Mutational analysis of a nanobody against a Lactobacillus iners ferritin-like protein

The target is a ferritin-like protein from Lactobacillus iners.

Target sequence: MKYPKTKEILNEAVADLIKLHLVVHQHHWYMRGERFLKLHPYLDEVMDELSEQLDLAAERIVILDGNPCSSLKEVLEKSKIKESEGDYNLTINERFSIIVDDLRQLRDLYQKGIRISAEEGDDSTNDMLILFNTSVEKRIWMMSAELDQAPKNDD

Starting nanobody, numbered sequentially along the chain: QVQLVETGGGLVQAGGSLRLSCAASGSIDDILLMGWFRQAPGKEREFVATISRYDGYAYYADSVKGRFTISRDNGKNMVYLQMHSLKPEDTAIYYCAALDNHDFRDVNAVTYWGQGTQVTVSS

In silico complex, binder last:
């Protein structure tokens, strides 16, 4: 096995992406408030990006002769993303703050994967995760700006 | 394991101010939120305020909005609750809380509790 640690990181990403997609979808469904007409469809864009990253990560595992995480049991065992039942009493700002914190967890995982794939010499995965990291940092910035907050990507 | 130590409680006249502090130590890497819950005599423990450890976004109970301000230090190991315009109904034991999740107002979602500090507001 040439890239065992890289495949494990990719599988953690697959699990986190599956779970976070549902978390963002839940906020999309339960959202109410003044900015709803603008921000409800904005979460579709976030979900689309998560779905694209999920497919690329899972397929990279298959390309490397691996077994991507593909059942809810595996997702719950592997992902550190926290979830809760839907709650109509959350404000849009509270929902965005929650999503930003979850995106930072995903970004931290991508940065770990960038280091591990470089160490194992998997240049193709390294390049892919760098692009994922770029995308997630941009989302953190945009959603933080909606909250009147700095992106804090250089902390 | 995370340890939380509160300071700053005491007796204050109605309309007065107090500042509570909470120091966190131990394995804090998984902590997402820190904040304060309180328990008045004969009542259940209730949410007061929490703050995101990373982006600093603050969550407040409706009963304290505009009067209380939660903040954190640059190290993200200290959390403060600045209380202004205190009322007798703010009298309670104030507990520092740490959460490894986003359920910022749910008593049952708190991962670690401090020992509590008494705040008494006299009329």
């Amino acid at each position: 096995m040439k890239y065992p640690k890289t495949k494990e990181i990719l599988n953690e990403a697959v699990a986190d992406l599956i779970k976070l997609h549902l978390v963002v979808h839940q906020h999309h469904w339960y959202m109410r408030g003044e900015r709803f007409l603008k921000l409800h469809p904005y979460l579709d864009e976030v979900m689309d990006e998560l779905s694209e990253q999920l497919d690329l990560a899972a397929e990279r595992i298959v390309i490397l002769d691996g077994n991507p995480c593909s059942s809810l049991k595996e997702v719950l065992e592997k992902s550190k993303i926290k979830e809760s039942e839907g709650d109509y009493n959350l404000t849009i700002n509270e929902r965005f703050s929650i999503i930003v914190d979850d995106l930072r967890q995903l970004r931290d995982l991508y940065q770990k994967g960038i280091r591990i794939s470089a160490e194992e010499g998997d240049d193709s995965t390294n390049d892919m995760l760098i692009l994922f990291n770029t995308s997630v940092e941009k989302r953190i910035w945009m959603m933080s700006a909606e909250l009147d907050q700095a992106p804090k990507n250089d902390d | 394991q995370v340890q939380l130590v509160e300071t700053g409680g005491g007796l204050v006249q109605a309309g007065g101010s107090l500042r509570l502090s909470c120091a966190a130590s131990g394995s804090i890497d998984d902590i997402l939120l820190m904040g304060w819950f309180r328990q008045a005599p004969g009542k259940e423990r209730e949410f007061v305020a929490t703050i995101s450890r990373y982006d600093g976004y603050a969550y407040y109970a409706d009963s304290v909005k505009g009067r209380f301000t939660i903040s954190r230090d640059n190290g993200k190991n200290m959390v403060y609750l600045q209380m202004h315009s205190l009322k007798p109904e703010d009298t309670a034991i104030y507990y520092c809380a740490a959460l490894d999740n986003h359920d910022f107002r749910d008593v049952n979602a708190v991962t670690y509790w401090g020992q509590g500090t008494q705040v008494t507001v006299s009329s």

All structures and binding effects described here are computed, and none has been measured.

1. The first variant has lysine in place of the binder's Leu32 (CDR1), arginine in place of Tyr54 and valine in place of Tyr57 (both CDR2). Predicted affinity is higher. Leucine only grazes target Gln105, whereas lysine hydrogen-bonds to it, lies against Lys82 and forms a salt bridge with Asp101. Arginine keeps tyrosine's contact with target Arg104 and pairs with Asp108, despite nearby Arg107. Valine gives up most of tyrosine's packing on target Asn93, Glu94, Ser97 and Leu147. The new charge pairs may outweigh that loss, and this variant becomes the template.

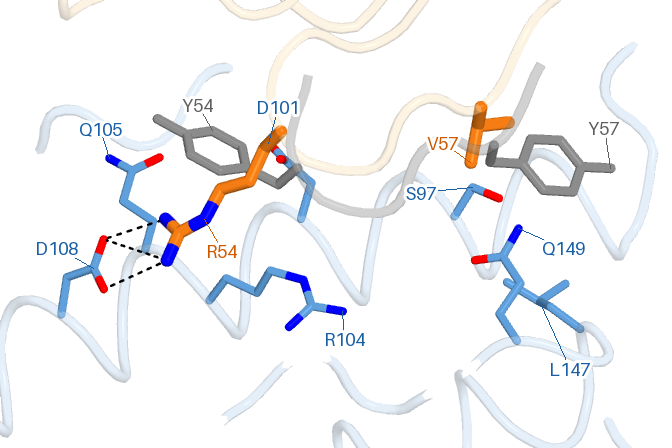
Arginine in place of Tyr54 and valine in place of Tyr57 near target Ser97, Arg104, Asp108 and Leu147, with old side chains gray, new ones orange and target residues blue. Throughout, dashed lines are the polar contacts of just the one model drawn; some don't hold up in repeat predictions, and the text doesn't count them.

2. Tryptophan in place of Arg53 (CDR2), with glutamate in place of Asp100 and asparagine in place of Asp103 (CDR3), is predicted to diminish binding greatly. No reliable pose emerges. In the template, Arg53 has no lasting target contact, Asp100 pairs with target Lys82, and Asp103 hydrogen-bonds to target Ser84. The responsible mutation cannot be identified.

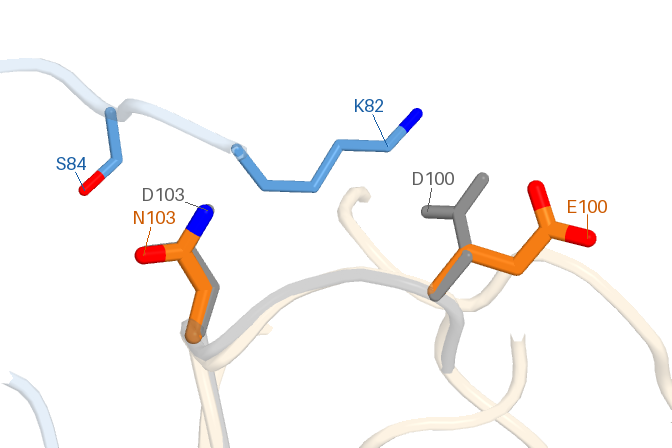
Glutamate in place of Asp100 and asparagine in place of Asp103, overlaid on the template's pose near target Lys82 and Ser84.

3. With tyrosine in place of Val57, asparagine in place of Asp106 and aspartate in place of Thr111, the modelled interface improves greatly. The restored ring covers target Asn93, Ser97 and Leu147, and binder Tyr59 regains a hydrogen bond to Ser97, although Lys32 loses its salt bridge. Neither CDR3 position, 106 or 111, contacts the target steadily before or after, so tyrosine is the likeliest contributor, though it is not tested alone. All three mutations enter the template.

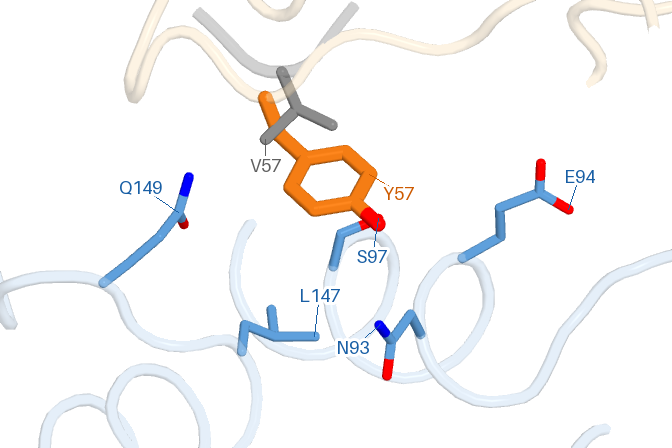
Tyrosine in place of Val57 beside target Asn93, Ser97 and Leu147.

4. A variant with leucine in place of Lys32, serine in place of Asp55 (CDR2) and lysine in place of Arg105 (CDR3) is inferior by the score. Leucine forfeits the hydrogen bond to target Gln105. Serine turns an acidic clash with target Asp101 into a hydrogen bond but drops the salt bridge to Arg104. Lysine loses arginine's bonds to target Asp87, Glu94 and the Asn89 backbone, suggesting that charge alone cannot replace the branched guanidinium group.

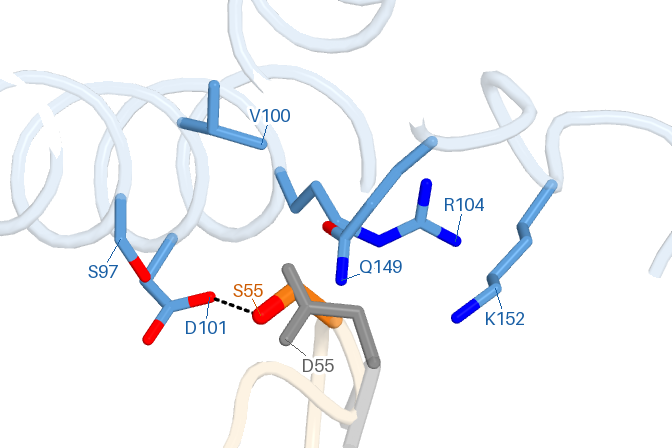
Serine in place of Asp55 near target Asp101, Arg104 and Lys152.

5. Serine in place of the binder's Asn101 (CDR3) lowers predicted affinity. Both side chains rest against target Lys82, and binder Lys32 even recovers its salt bridge to target Asp101, so the contacts do not explain the decline.

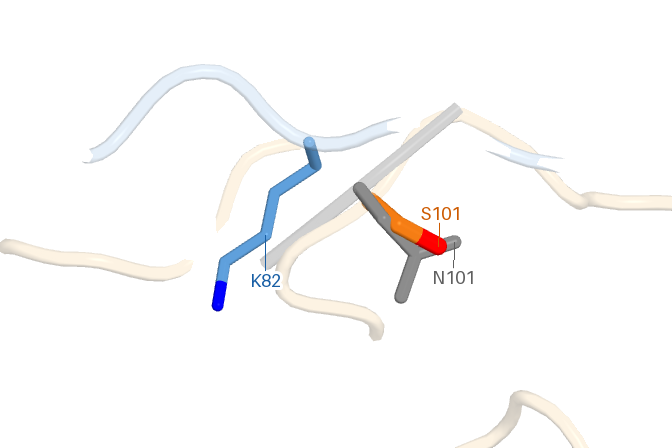
Serine in place of Asn101 beside target Lys82.

6. Proline in place of Arg54, histidine in place of Tyr59 (CDR2) and proline in place of Phe104 (CDR3) are together predicted to be very damaging. The binder's placement becomes uncertain. The mutations remove the charge that pairs with target Asp108, the tyrosine that bonds to Ser97, and the ring covering Leu90 and Glu94. The prolines may also distort their loops.

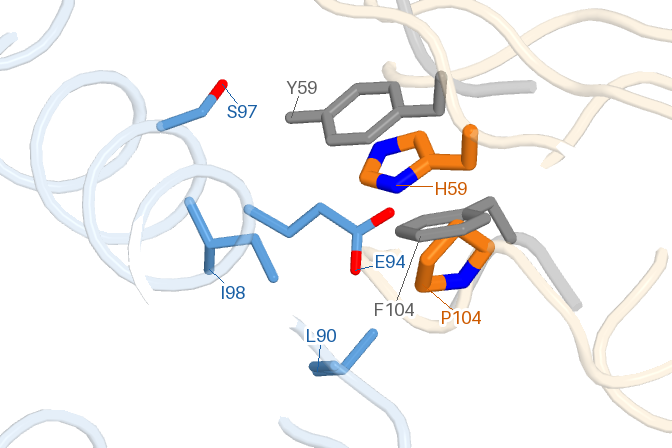
Histidine in place of Tyr59 and proline in place of Phe104 near target Leu90, Glu94 and Ser97.

7. With leucine in place of Asp55, serine in place of Tyr57 and methionine in place of Tyr59, the modelled interface deteriorates sharply. No dependable complex is obtained. CDR2 loses both rings around target Ser97 and the carboxylate facing Arg104, plausibly removing much of its grip on that helix.

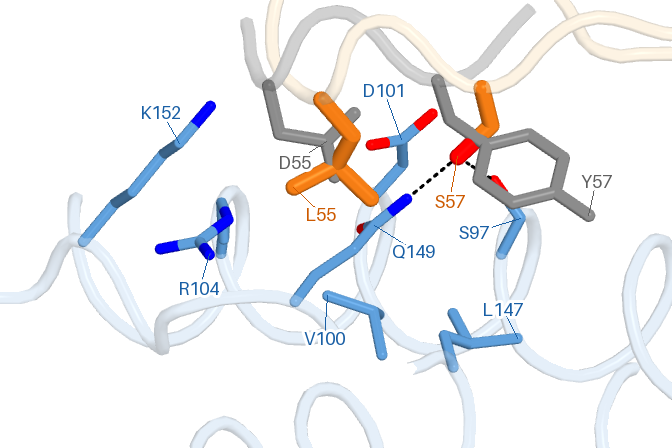
Leucine in place of Asp55 and serine in place of Tyr57 near target Ser97, Arg104 and Leu147.

8. Arginine in place of Tyr57, on its own, gives much lower predicted affinity. The model finds no convincing pose. A flexible, charged side chain probably substitutes poorly for a flat ring on the uncharged patch of target Asn93, Ser97 and Leu147.

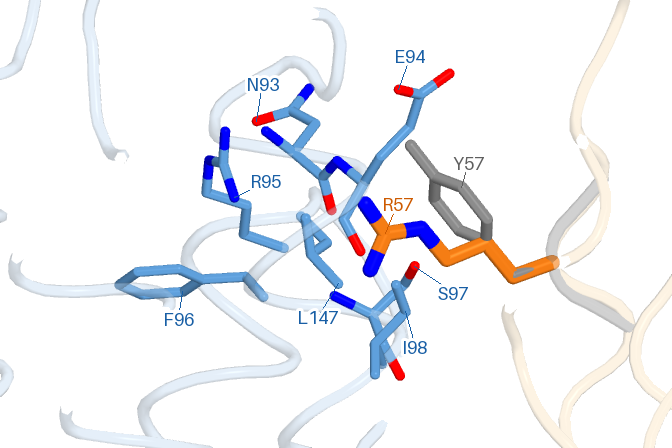
Arginine in place of Tyr57, overlaid on the template's pose near target Asn93, Ser97 and Leu147.

9. Combining asparagine in place of Lys32, threonine in place of Asp55 and asparagine in place of Arg105 is predicted to diminish binding severely. Neither asparagine engages the target steadily, probably for lack of reach. Threonine touches target Val100 and hydrogen-bonds to Asp101, but the salt bridges to target Asp87, Glu94, Arg104 and Asp108 all disappear.

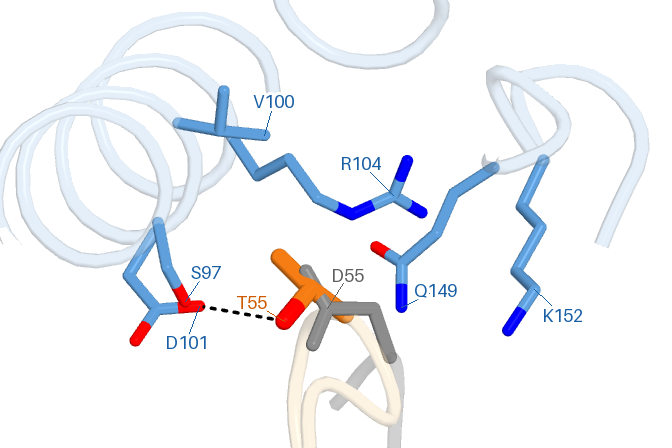
Threonine in place of Asp55 near target Val100, Asp101 and Arg104.

10. Glycine in place of Asp55, isoleucine in place of Tyr57 and leucine in place of Phe104 yield a variant far inferior by the score. Its binding mode is unresolved. Glycine cannot pair with target Arg104, and the aliphatic side chains may cover target Leu147 and Leu90 less well than the rings do.

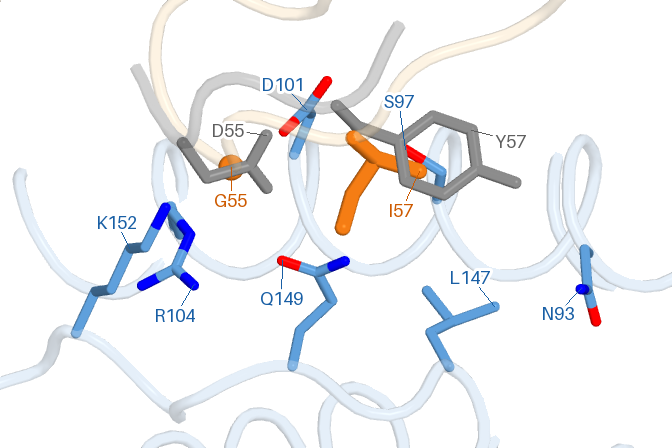
Isoleucine in place of Tyr57 and glycine in place of Asp55 near target Ser97, Arg104 and Leu147.

11. For tryptophan in place of Asp55, asparagine in place of His102 (CDR3) and tyrosine in place of Arg105, predicted affinity is far lower. No trustworthy pose results. Two salt-bridging residues are gone, along with the histidine that lies on target Ile98 and hydrogen-bonds to Asp101. Tryptophan may also be too bulky beside target Arg104 and Lys152.

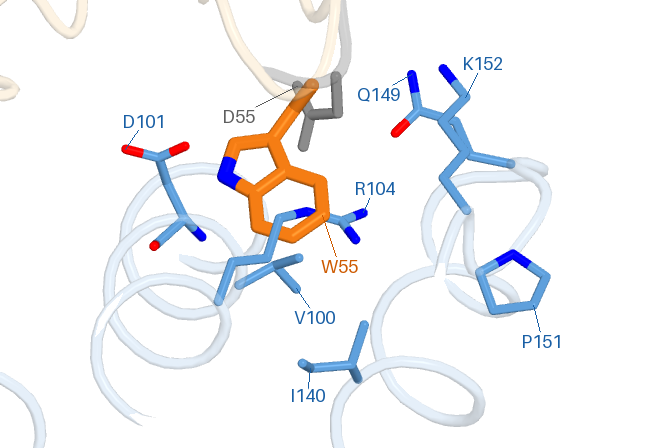
Tryptophan in place of Asp55, overlaid on the template's pose near target Asp101, Arg104 and Lys152.

12. Phenylalanine in place of Ser52 (CDR2) is predicted to boost binding. Serine only brushes target Asp101, whereas the ring spreads across Ser97, Ile98 and Asp101, apparently filling unused space against the helix. Binder Lys32, Arg54 and Asp55 also gain packing, against target Lys82, Gln105 and Arg104 respectively. This variant becomes the template.

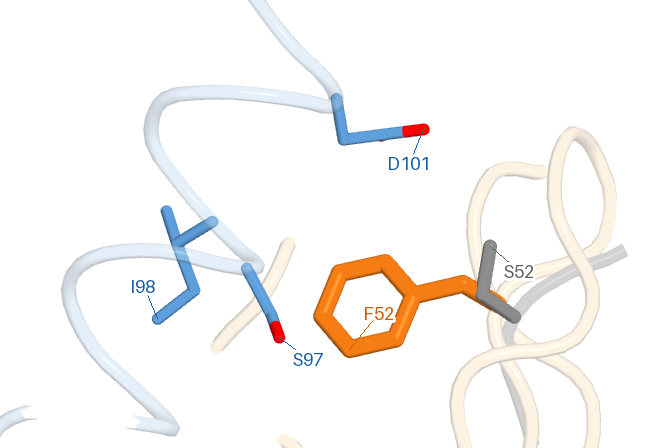
Phenylalanine in place of Ser52 beside target Ser97, Ile98 and Asp101.

13. Threonine in place of Phe52, leucine in place of Tyr57 and alanine in place of Asp100 are jointly predicted to be highly damaging. The model cannot settle on a complex. Two rings that flank target Ser97 are removed, as are the tyrosine hydroxyl now bonded to target Ser144 and the charge paired with Lys82.

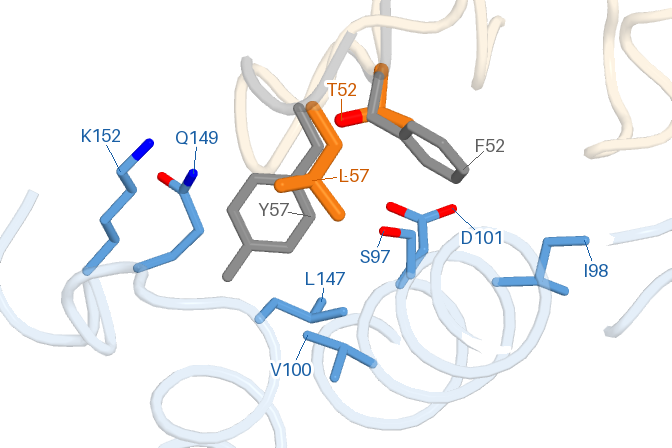
Leucine in place of Tyr57 and threonine in place of Phe52, overlaid on the template's pose near target Ser97, Ile98 and Leu147.

14. The modelled interface deteriorates with serine in place of Asp30 (CDR1), leucine in place of Phe52 and glutamine in place of Tyr59. Serine loses only a marginal contact with target Lys80. Leucine still meets target Ser97 and Asp101 but misses Ile98. Glutamine retains contact with target Glu94 without tyrosine's hydrogen bonds to Ser97 and the Asn93 backbone. Reduced coverage of this helix is a likely cause.

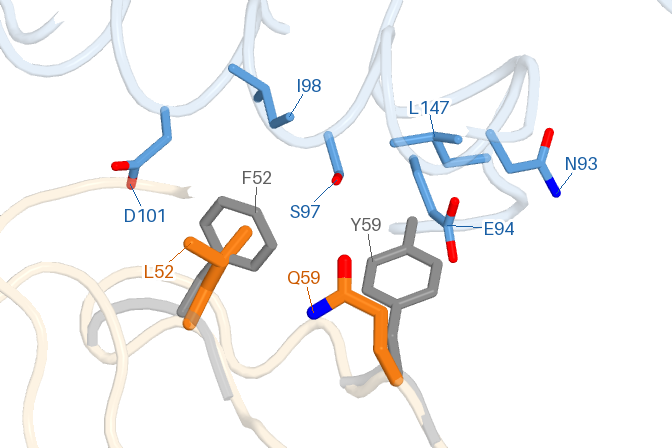
Glutamine in place of Tyr59 and leucine in place of Phe52 near target Asn93, Glu94, Ser97 and Ile98.

15. With tryptophan in place of Tyr57, leucine in place of Asp103 and glutamate in place of Phe104, predicted affinity is much lower. Tryptophan preserves packing on target Ser97, Leu147 and Gln149 and adds Val100, but loses the bond to Ser144. Leucine gains contact with target Ser84 and Asp87. Glutamate abandons target Leu90 and brings a negative charge close to Glu94, making it the leading suspect, although it is not tested separately.

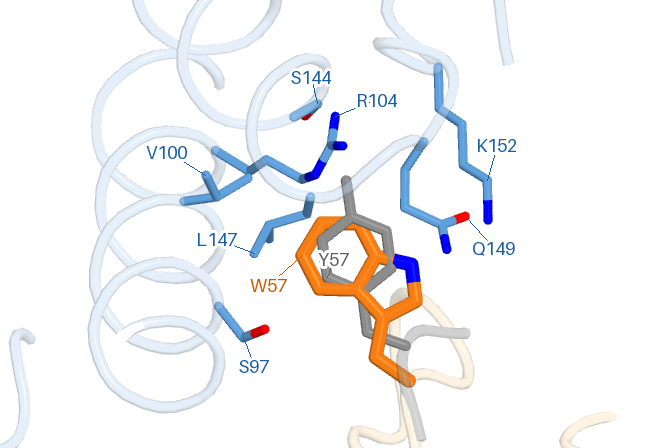
Tryptophan in place of Tyr57 near target Ser97, Val100, Ser144 and Leu147.

16. A variant carrying glycine in place of Tyr57, tyrosine in place of Asp100 and leucine in place of Arg105 is greatly inferior by the score. Its position on the target is uncertain. Glycine offers no side chain to target Leu147, and the other replacements cannot form salt bridges with target Lys82 and Glu94.

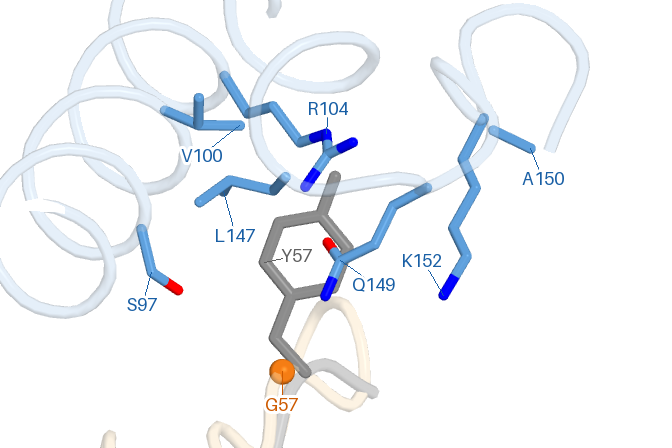
Glycine in place of Tyr57 near target Ser97, Leu147 and Gln149.

17. Glutamate in place of Lys32 is predicted to diminish binding sharply. The contacts with target Lys82 and Gln105 vanish, and the new carboxylate sits near target Asp101 and Asp102, where repulsion probably explains the decline. Binder Arg54 also loses its salt bridge to target Asp108, and Tyr57 its bond to Ser144.

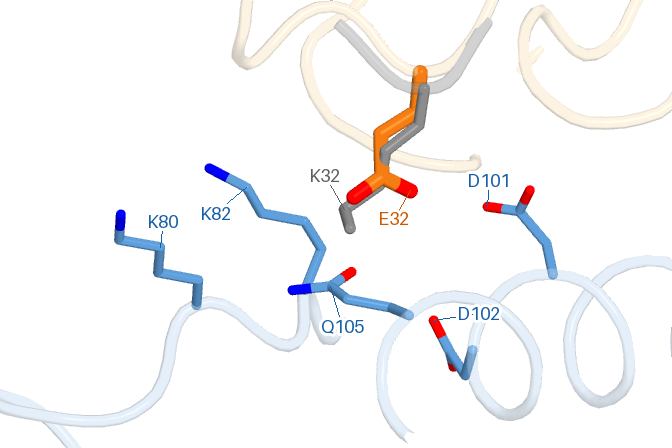
Glutamate in place of Lys32 near target Lys82, Asp101, Asp102 and Gln105.

Variant 12 is the best overall, with a confidently modelled interface and far higher predicted affinity than the starting nanobody. It carries forward Lys32, Phe52, Arg54, Asn106 and Asp111, with Tyr57 restored.

Final sequence: QVQLVETGGGLVQAGGSLRLSCAASGSIDDIKLMGWFRQAPGKEREFVATIFRRDGYAYYADSVKGRFTISRDNGKNMVYLQMHSLKPEDTAIYYCAALDNHDFRNVNAVDYWGQGTQVTVSS

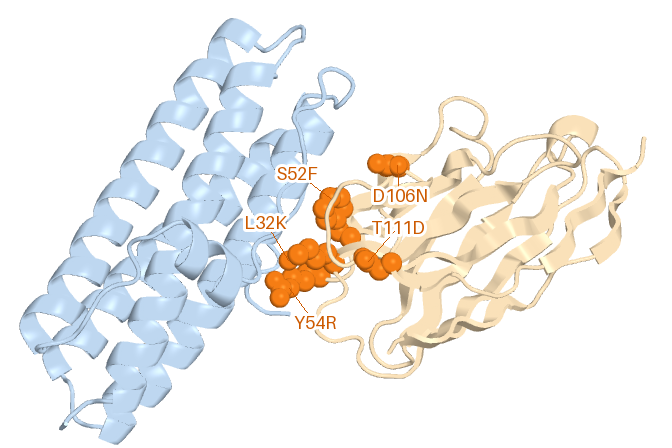
The final complex, with the target pale blue, the binder pale orange and side chains that differ from the start shown as orange spheres.

The predictions favor an aromatic core against the target helix running through Asn93 to Asp108. Binder Phe52 covers target Ser97 and Ile98, Tyr57 reaches Leu147 and Ser144, and Tyr59 bonds to Ser97. In CDR3, His102 meets target Ile98 and Asp101, and Phe104 covers Leu90 and Glu94. Around this core, the predictions favor complementary charges: binder Lys32 near target Asp101 and Gln105, Arg54 opposite Asp108, Asp55 opposite Arg104, Asp100 opposite Lys82, and Arg105 opposite Glu94.

Single mutations support phenylalanine over serine at binder position 52, tyrosine over arginine at 57, lysine over glutamate at 32 and asparagine over serine at 101. The other preferences are inferred from contacts and combined mutations. The predictions argue against shrinking the aromatic side chains, removing the salt-bridging residues, or placing acidic groups at binder positions 32 and 104, which face the target's own carboxylates.